The surface this binder covers has an exposed strand at the target's C-terminal end, a stretch of helix beside it, and the loops that frame them. Acidic side chains are scattered along its rim, and greasy ones fill the space between helix and strand. The target is chorismate mutase from Bacillota, an enzyme that turns chorismate into prephenate on the route to phenylalanine and tyrosine.

Every structure here and every verdict on binding is computed by a model that scores predicted interfaces; nothing is measured.

The target's sequence: MVIIAIRGATTCSANSKGSILEATTELLRAIITLNEVENTEIVSMLFTATPDITAAFPAQAARMIGLTDIPLMGAQELAVEGAPKLCIRVMLHTTQSKERSEVRHVYLNGTRVLRPDLVQKEARFEQD

The 63-residue binder at the start: GKRRRFIPPLPISEEKAERIAETMARNWHILFGIPKEEYTPEDIEFEFEYDEDGNVVRIIGRN

In silico complex, binder last:
Amino acid sequence: MVIIAIRGATTCSANSKGSILEATTELLRAIITLNEVENTEIVSMLFTATPDITAAFPAQAARMIGLTDIPLMGAQELAVEGAPKLCIRVMLHTTQSKERSEVRHVYLNGTRVLRPDLVQKEARFEQD
Amino acid sequence: GKRRRFIPPLPISEEKAERIAETMARNWHILFGIPKEEYTPEDIEFEFEYDEDGNVVRIIGRN
Repeated sequence: MVIIAIRGATTCSANSKGSILEATTELLRAIITLNEVENTEIVSMLFTATPDITAAFPAQAARMIGLTDIPLMGAQELAVEGAPKLCIRVMLHTTQSKERSEVRHVYLNGTRVLRPDLVQKEARFEQD
Repeated sequence: GKRRRFIPPLPISEEKAERIAETMARNWHILFGIPKEEYTPEDIEFEFEYDEDGNVVRIIGRN
């Protein structure tokens, strides 16, 4: 069995429960869809949040949208000068059979500065 | 039914779009907050929007 890691990052609009959970939900849904991830393939998820995020646990978003029986852990992100503010990151480990080059890491909102070498738009969901 | 859309960050092949659509159908409840008992994955109809090179730029699903 091979474990493959998928990374994601986003920013929320404010240090509030609603903003944090909405941003994290958006990020998780994009990761799952773009990488064709099934709940049963997820080994674990680690969330980090920058120190200015104190109003909610980002990992709660996974439970809220119905991801079940997945070990989740949260941690505070390193407080490096110049790093993005209000930033949530996730590391998702999966049992998917794919090459590292096939993995599509997801960077939303203010986190695209973390990968200036990527020329791409954000993954988006829309509804009529 | 309401149309739900996924827009990939870059145009993708039709093969990739088909796999994403299957993932969307199986996970409709996670992606769109629709209870599992209110839809059948096999009944969700998908349509693709293409760019001039034949790559998919939007996946549209309707339950």

The binder meets this surface with two elements. Its first strand, Arg3 to Ile7, is modelled pairing backbone to backbone with the target's strand, Arg124 to Asp128. Its first helix lies over target residues Arg29 to Glu38, with basic residues facing Glu36 and Glu38. A proline-rich loop joins the two and sits near target residues Gln120 to Ala123.

Each mutant below is built on the best design so far, and replaces it only if predicted to bind better.

### Lys2 and Phe6

Judge the mutant carrying lysine 2 to proline and phenylalanine 6 to aspartate: is binding to the target predicted to drop?

Yes, it drops sharply. Phe6 sits on the binder's first strand, against the target's Thr33, Leu34, Ala123 and Phe125, while Lys2 only grazes the target's Gln127. The model can't place the mutant with confidence, so its new contacts can't be read. Aspartate's charge probably suits that greasy patch poorly, though the two mutations aren't separated here.

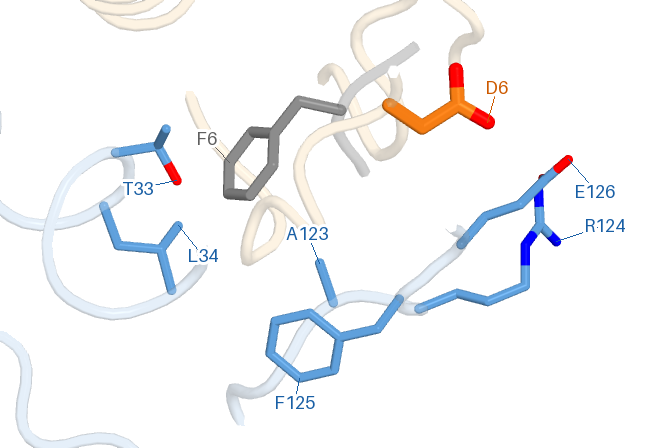
Phenylalanine 6 (gray) to aspartate (orange), near the target's Thr33, Leu34, Ala123 and Phe125 (blue). These views use one predicted model apiece and draw its polar contacts as dashes; the text counts only contacts that most of the models share.

### Ile20

Does isoleucine 20 to leucine improve the predicted complementarity at the interface?

No, binding is predicted to worsen greatly. Ile20 sits on the binder's helix and rests against the target's Leu34. Leucine is just as greasy and about the same size, yet the model loses its confident placement of the binder. The contacts don't explain so large a fall; perhaps the side chain's shape matters here.

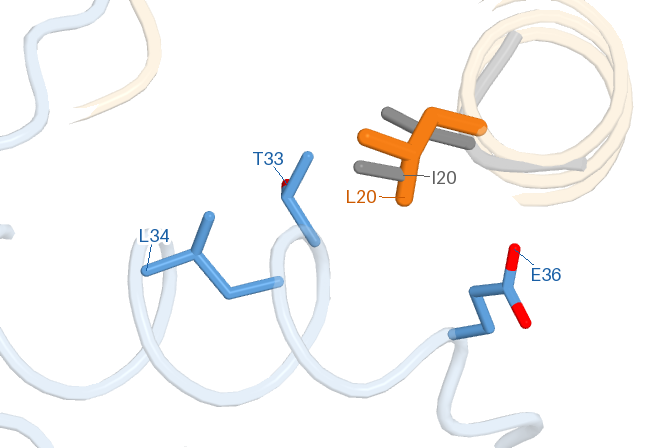
Isoleucine 20 to leucine, with the target's Thr33, Leu34 and Glu36.

### Pro8 and Ile20

Does pairing proline 8 to lysine with isoleucine 20 to methionine impair predicted binding?

Yes, it is badly impaired. Pro8, in the binder's loop, lightly touches the target's Ala123, and Ile20 again covers Leu34. No trustworthy arrangement emerges for the mutant. Either mutation could be responsible: lysine brings a charge beside a small greasy residue, and methionine alters a position where leucine also fares badly.

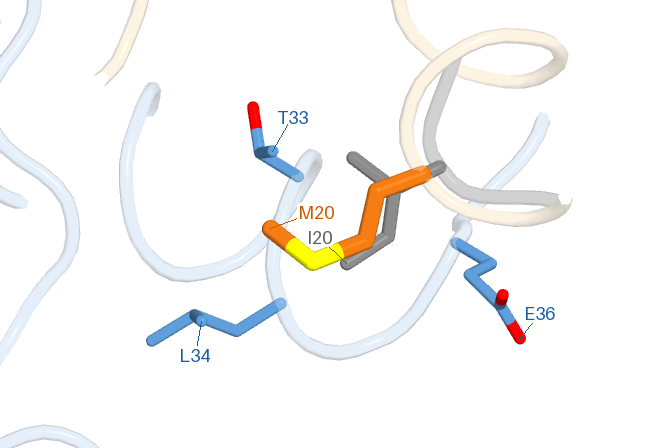
Isoleucine 20 to methionine, with the target's Thr33, Leu34 and Glu36.

### Leu10

Rate leucine 10 to methionine as positive, negative or null for predicted affinity.

Positive, most likely, so methionine 10 is carried forward. Leu10 lies in the binder's loop against the target's Gln120; Met10 gives up that packing and only brushes Arg104. Elsewhere, the binder's Pro9 gains packing on Glu122 and its Ile30 on Gly66. The contacts at position 10 itself don't account for the gain.

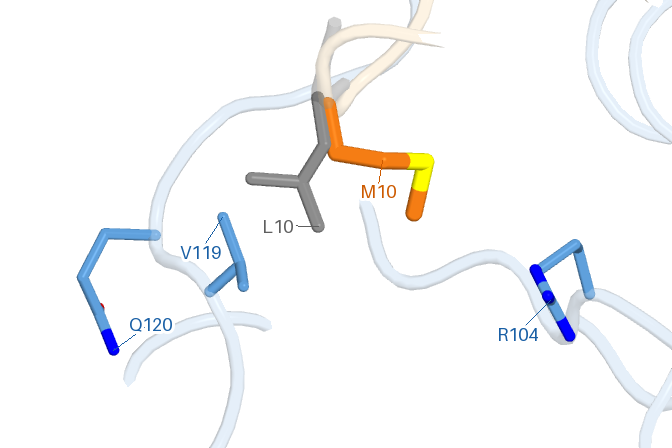
Leucine 10 to methionine, with the target's Arg104, Val119 and Gln120.

### Pro8

Judge the proline 8 to tyrosine mutant: is binding to the target predicted to drop?

Yes, and by a large margin. Pro8 makes only light contact with the target's Leu34, Glu122 and Ala123, and the model finds no dependable position for Tyr8. A likely reason is size: a large aromatic ring may not fit where a compact proline sits close to the target.

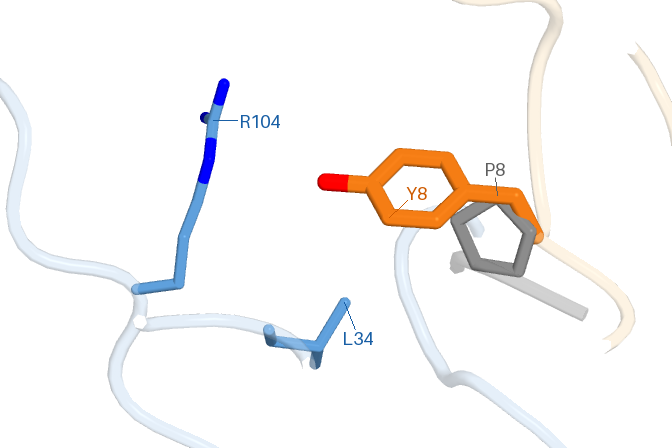
Proline 8 to tyrosine, with the target's Leu34 and Arg104.

### Phe6

Does phenylalanine 6 to lysine improve the predicted complementarity at the interface?

No, binding is predicted to be far worse. Phe6 fills a space lined by the target's Thr33, Leu34, Ala123 and Phe125, and with lysine there the predicted complex is no longer reliable. This mutation stands alone, so the loss belongs to position 6. A charged side chain is probably a poor replacement for an aromatic ring among mostly greasy neighbours.

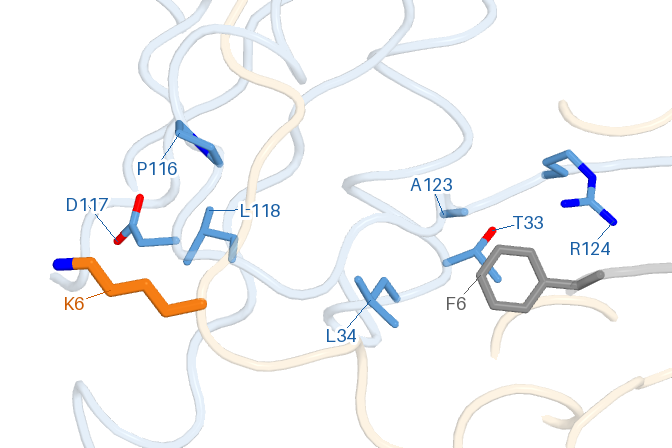
Phenylalanine 6 to lysine, laid onto the earlier design's pose, with the target's Thr33, Leu34, Ala123 and Arg124 among the residues drawn.

### Arg19 and Ile30

Does combining arginine 19 to histidine with isoleucine 30 to leucine impair predicted binding?

Yes, severely. Both residues are on the binder's helix. Arg19 forms a salt bridge with the target's Glu36; Ile30 packs on Ile65 and Gly66, and its backbone hydrogen-bonds to Arg29. The mutant's contacts can't be read with any confidence. Histidine usually carries less positive charge than arginine, which may weaken the pull on Glu36, but the share of each mutation stays unknown.

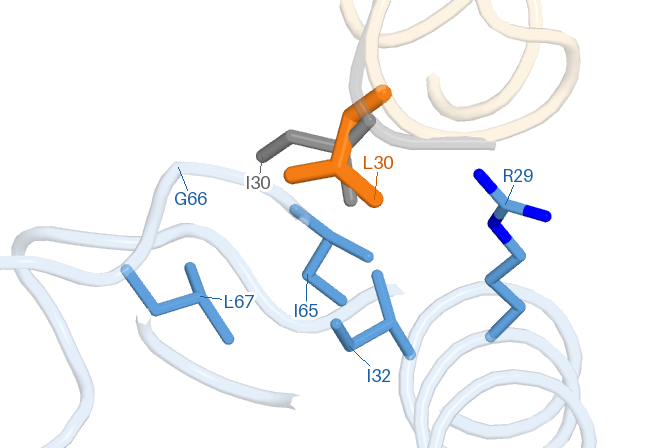
Isoleucine 30 to leucine, with the target's Arg29, Ile32, Ile65, Gly66 and Leu67.

### Phe32

Rate phenylalanine 32 to valine as positive, negative or null for predicted affinity.

Negative, most likely. Phe32, toward the end of the binder's helix, stacks its bulk on the target's Phe125; Val32 loses that and merely skims Arg29. The binder's Arg5 gains a salt bridge with Glu126, but Arg3 loses its backbone pairing with Asp128. The simplest reading is that valine is too small, and lacks the ring, to cover Phe125.

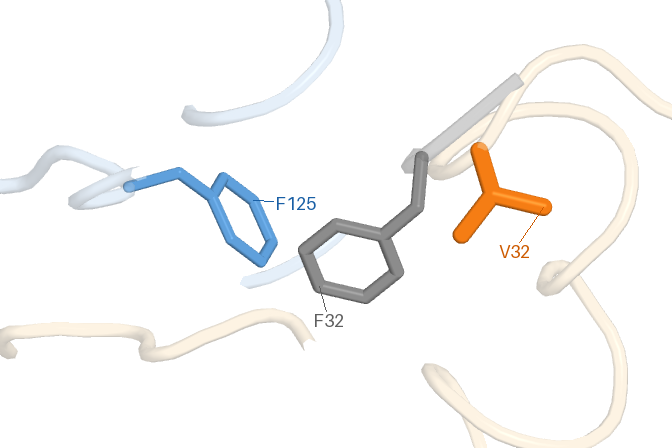
Phenylalanine 32 to valine, with the target's Phe125.

### Lys2 and Ile7

Judge the mutant with lysine 2 to asparagine and isoleucine 7 to tryptophan: is binding predicted to drop?

Yes, it drops a long way. Ile7, on the binder's first strand, pairs through its backbone with the target's Arg124 and packs on Arg124 and Glu126. Lys2 has only its slight touch on Gln127. The mutant has no well-defined pose. Tryptophan's size may be hard to accommodate in the strand pairing, but asparagine 2 can't be excluded as a cause.

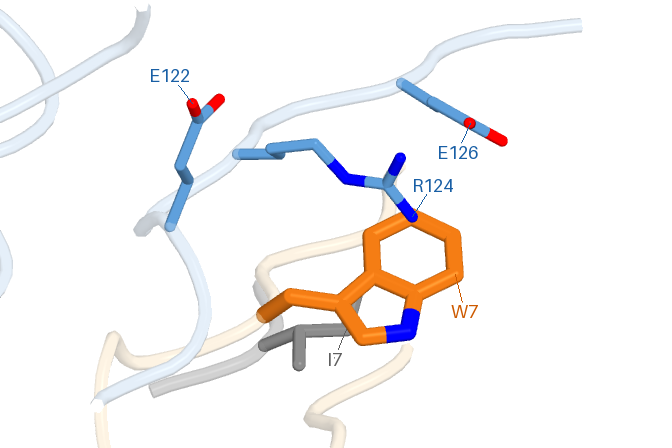
Isoleucine 7 to tryptophan, with the target's Glu122, Arg124 and Glu126.

### Arg26 and Gly33

Does arginine 26 to alanine, together with glycine 33 to phenylalanine, improve predicted complementarity?

No, binding is predicted to worsen greatly. On the binder's helix, Arg26 has a salt bridge with the target's Glu38; Ala26 has no lasting contact. Phe33 touches Arg29 as faintly as glycine did. The binder's Asn27 also loses its hydrogen bond to Glu38, and Ile30 its backbone hydrogen bond to Arg29. Losing a positive charge opposite Glu38 plausibly hurts, though phenylalanine 33 may contribute.

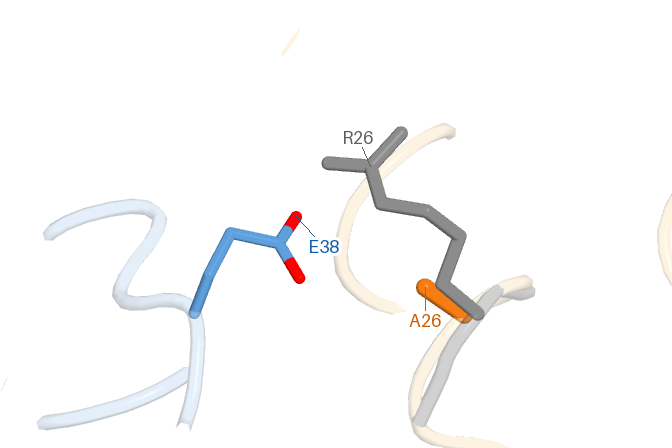
Arginine 26 to alanine, with the target's Glu38.

### Lys2

Does lysine 2 to arginine impair predicted binding?

Yes, binding is predicted to be impaired, though less than in the sharpest falls above. Lys2 has a faint contact with the target's Gln127, and Arg2 has none that lasts. Both side chains are positively charged, and so small a change in contact hardly explains the result.

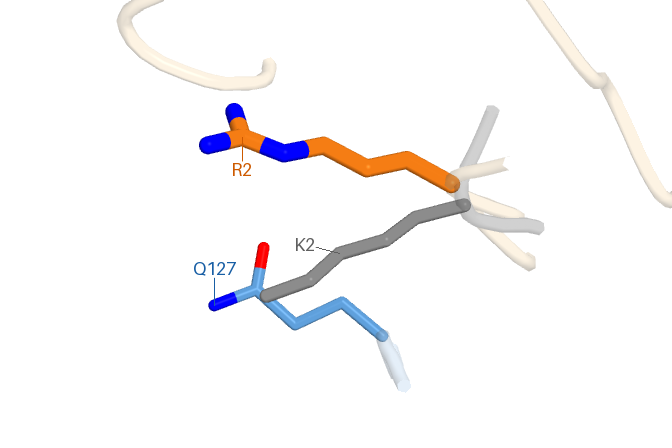
Lysine 2 to arginine, with the target's Gln127.

### Arg26 and Leu31

Rate arginine 26 to valine with leucine 31 to isoleucine as positive, negative or null for predicted affinity.

Negative, most likely. Val26 keeps only a slight touch on the target's Glu38, where Arg26 has a salt bridge. Ile31, further along the binder's helix, still packs on Phe125 and keeps its backbone hydrogen bond to Arg29, but no longer packs on Arg29. The lost charge pairing at position 26 is the more obvious suspect, yet the pair leaves this unproven.

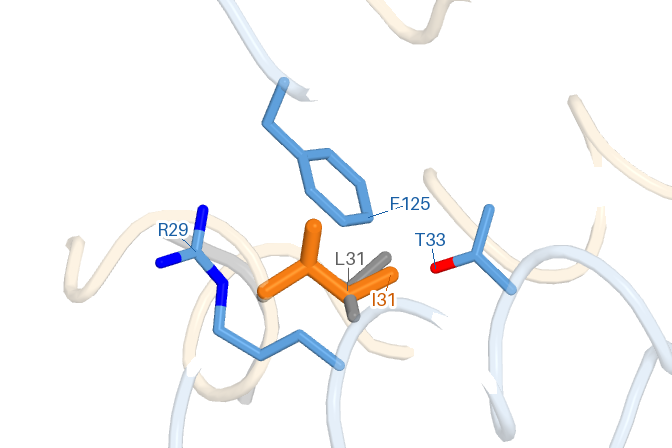
Leucine 31 to isoleucine, with the target's Arg29, Thr33 and Phe125.

### Pro9 and Lys16

Judge the mutant with proline 9 to leucine and lysine 16 to glutamate: is binding predicted to drop?

Yes, drastically. Pro9, in the binder's loop, packs on the target's Leu34, Glu122 and Ala123. Lys16, at the start of the helix, has a salt bridge with Glu36 and a side-chain hydrogen bond to the backbone of Leu34. The mutant has no reliable pose. Glutamate would put a negative charge near Glu36, a likely source of repulsion, but the effect of leucine 9 isn't isolated.

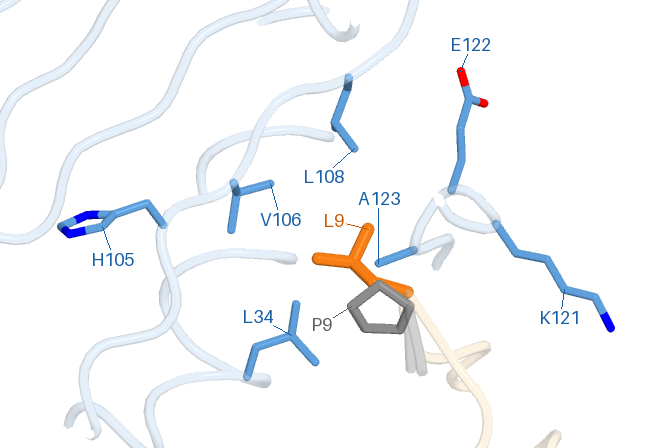
Proline 9 to leucine, with the target's Leu34, Val106, Lys121, Glu122 and Ala123 among the residues drawn.

### Thr23

Does threonine 23 to histidine improve the predicted complementarity at the interface?

Yes, binding is predicted to improve, and histidine 23 joins methionine 10 in the best design so far. Thr23, midway along the binder's helix, packs only on the target's Glu36. His23 packs on Ile32, Glu36 and Val37, and its side chain hydrogen-bonds to the backbone of Val37. The larger, polar ring probably earns the gain by reaching more of the target, even as a few contacts elsewhere fade.

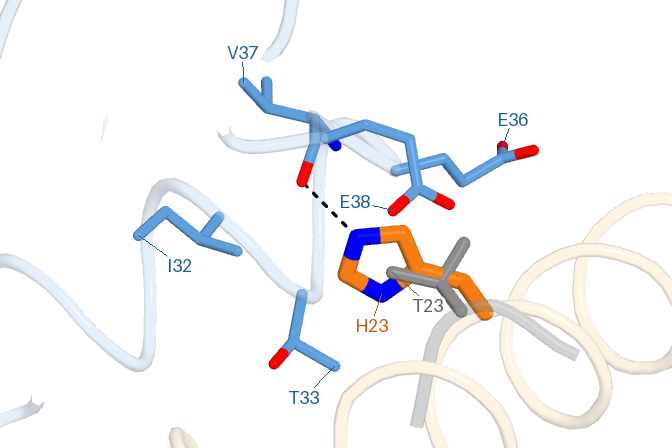
Threonine 23 to histidine, with the target's Ile32, Thr33, Glu36, Val37 and Glu38.

### Pro9

Does proline 9 to methionine impair predicted binding?

Yes, it is heavily impaired. Pro9 packs on the target's Leu34 and Ala123, and its backbone pairs with Lys121. Met9 keeps all of this and adds packing on Val106, Gln120, Lys121 and Glu122. The contacts point the other way from the verdict, so they don't explain it.

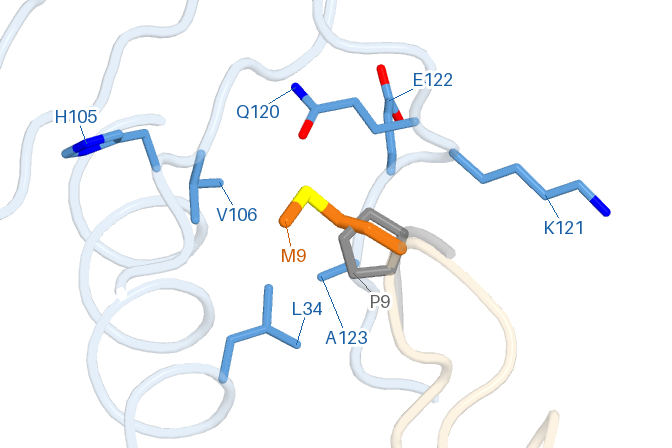
Proline 9 to methionine, with the target's Leu34, Val106, Gln120, Glu122 and Ala123 among the residues drawn.

### Leu31 and Arg58

Rate leucine 31 to valine with arginine 58 to lysine as positive, negative or null for predicted affinity.

Positive, most likely, and both mutations are carried forward. Val31 keeps its packing on the target's Phe125 and its backbone hydrogen bond to Arg29, losing only the packing on Arg29. Lys58, on the binder's third strand, trades a salt bridge with Glu126 for a light touch. Pro9 regains packing on Glu122. These contacts don't clearly explain the gain, nor show which mutation brings it.

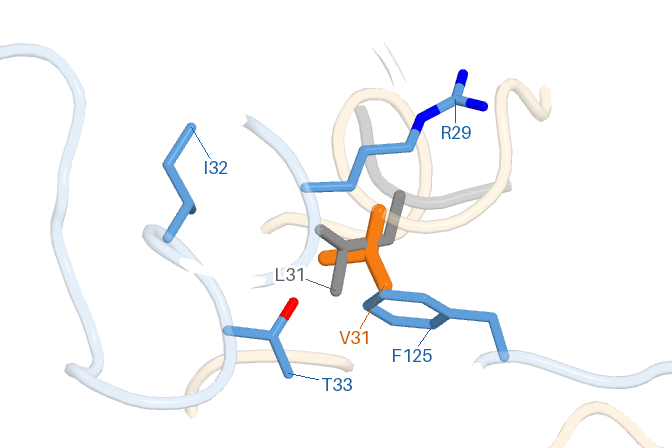
Leucine 31 to valine, with the target's Arg29, Ile32, Thr33 and Phe125.

### Pro9 on the new background

Judge proline 9 to methionine in this changed setting: is binding to the target predicted to drop?

Yes, it drops, though less steeply than on the earlier background. Met9 again adds packing on the target's Val106 and keeps that on Leu34, Gln120, Glu122 and Ala123. This time the backbone pairing with Lys121 disappears. That loss can't be the whole story, because the earlier methionine mutant keeps the pairing and fares worse still.

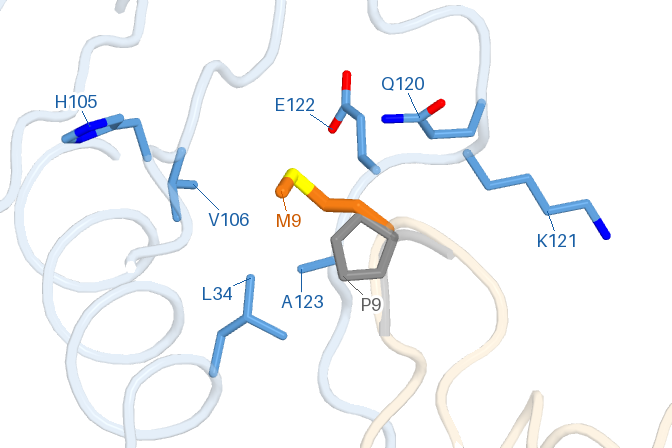
Proline 9 to methionine on the later background, with the target's Leu34, Val106, Lys121, Glu122 and Ala123 among the residues drawn.

### Ile7

Does isoleucine 7 to leucine improve the predicted complementarity at the interface?

No, binding is predicted to stay about the same, so isoleucine remains. Leu7 keeps the backbone pairing with the target's Arg124 and the packing on Arg124 and Glu126. The two side chains are similarly sized and equally greasy, which probably explains the tie. The binder's Arg5 gains a salt bridge with Glu126, with no visible benefit.

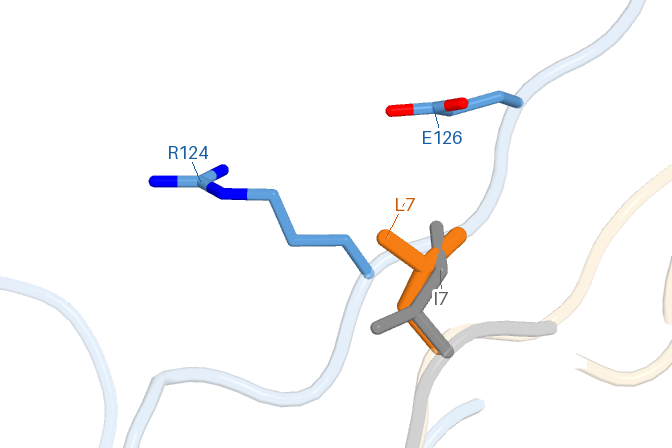
Isoleucine 7 to leucine, with the target's Arg124 and Glu126.

### What this target wants

Which design comes out on top? It is the one with methionine 10, histidine 23, valine 31 and lysine 58, predicted to bind far better than the starting design.

The best design overall: GKRRRFIPPMPISEEKAERIAEHMARNWHIVFGIPKEEYTPEDIEFEFEYDEDGNVVKIIGRN

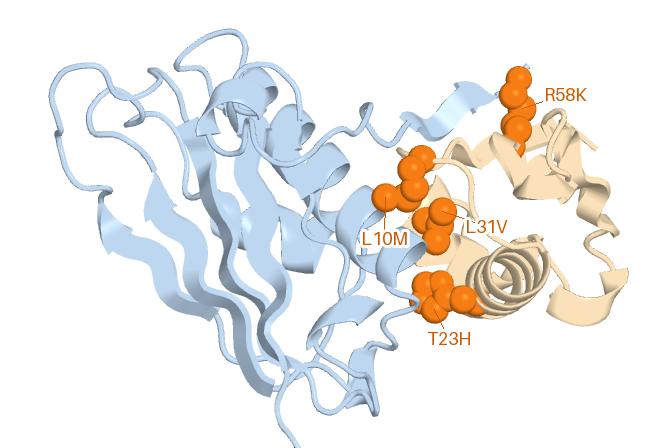
The whole final complex, with the target in pale blue, the binder in pale orange, and the side chains that differ from the start as orange spheres.

What, then, do the predictions favor in a binder for this surface? They favor a strand that pairs with the target's Arg124 to Asp128, with a greasy residue at position 7: isoleucine and leucine serve equally, while tryptophan appears only in a failing pair. At position 6 they favor phenylalanine against Thr33, Leu34, Ala123 and Phe125, and lysine there is costly. Phe32 should also stay large and aromatic to cover Phe125.

Along the helix, the model favors positive charge facing the target's acids: Lys16 and Arg19 toward Glu36, Arg26 toward Glu38. Every replacement tried at these three comes with a second mutation, so that lesson is sensible but not isolated. Histidine 23 has clearer support, reaching Ile32 and Val37. Isoleucine 20 is best left alone, since even leucine is predicted to cost much. Position 31 accepts valine in the best design, though its own effect is unknown.

In the loop, the predictions favor proline at 8 and 9 and methionine at 10. Tyrosine 8 and methionine 9 both lose ground, the latter on two backgrounds despite added contacts. Lysine 2 also seems worth keeping, for reasons its slight contact doesn't reveal. Above all, avoid charge in the greasy centre, and don't assume that more contacts mean better predicted binding.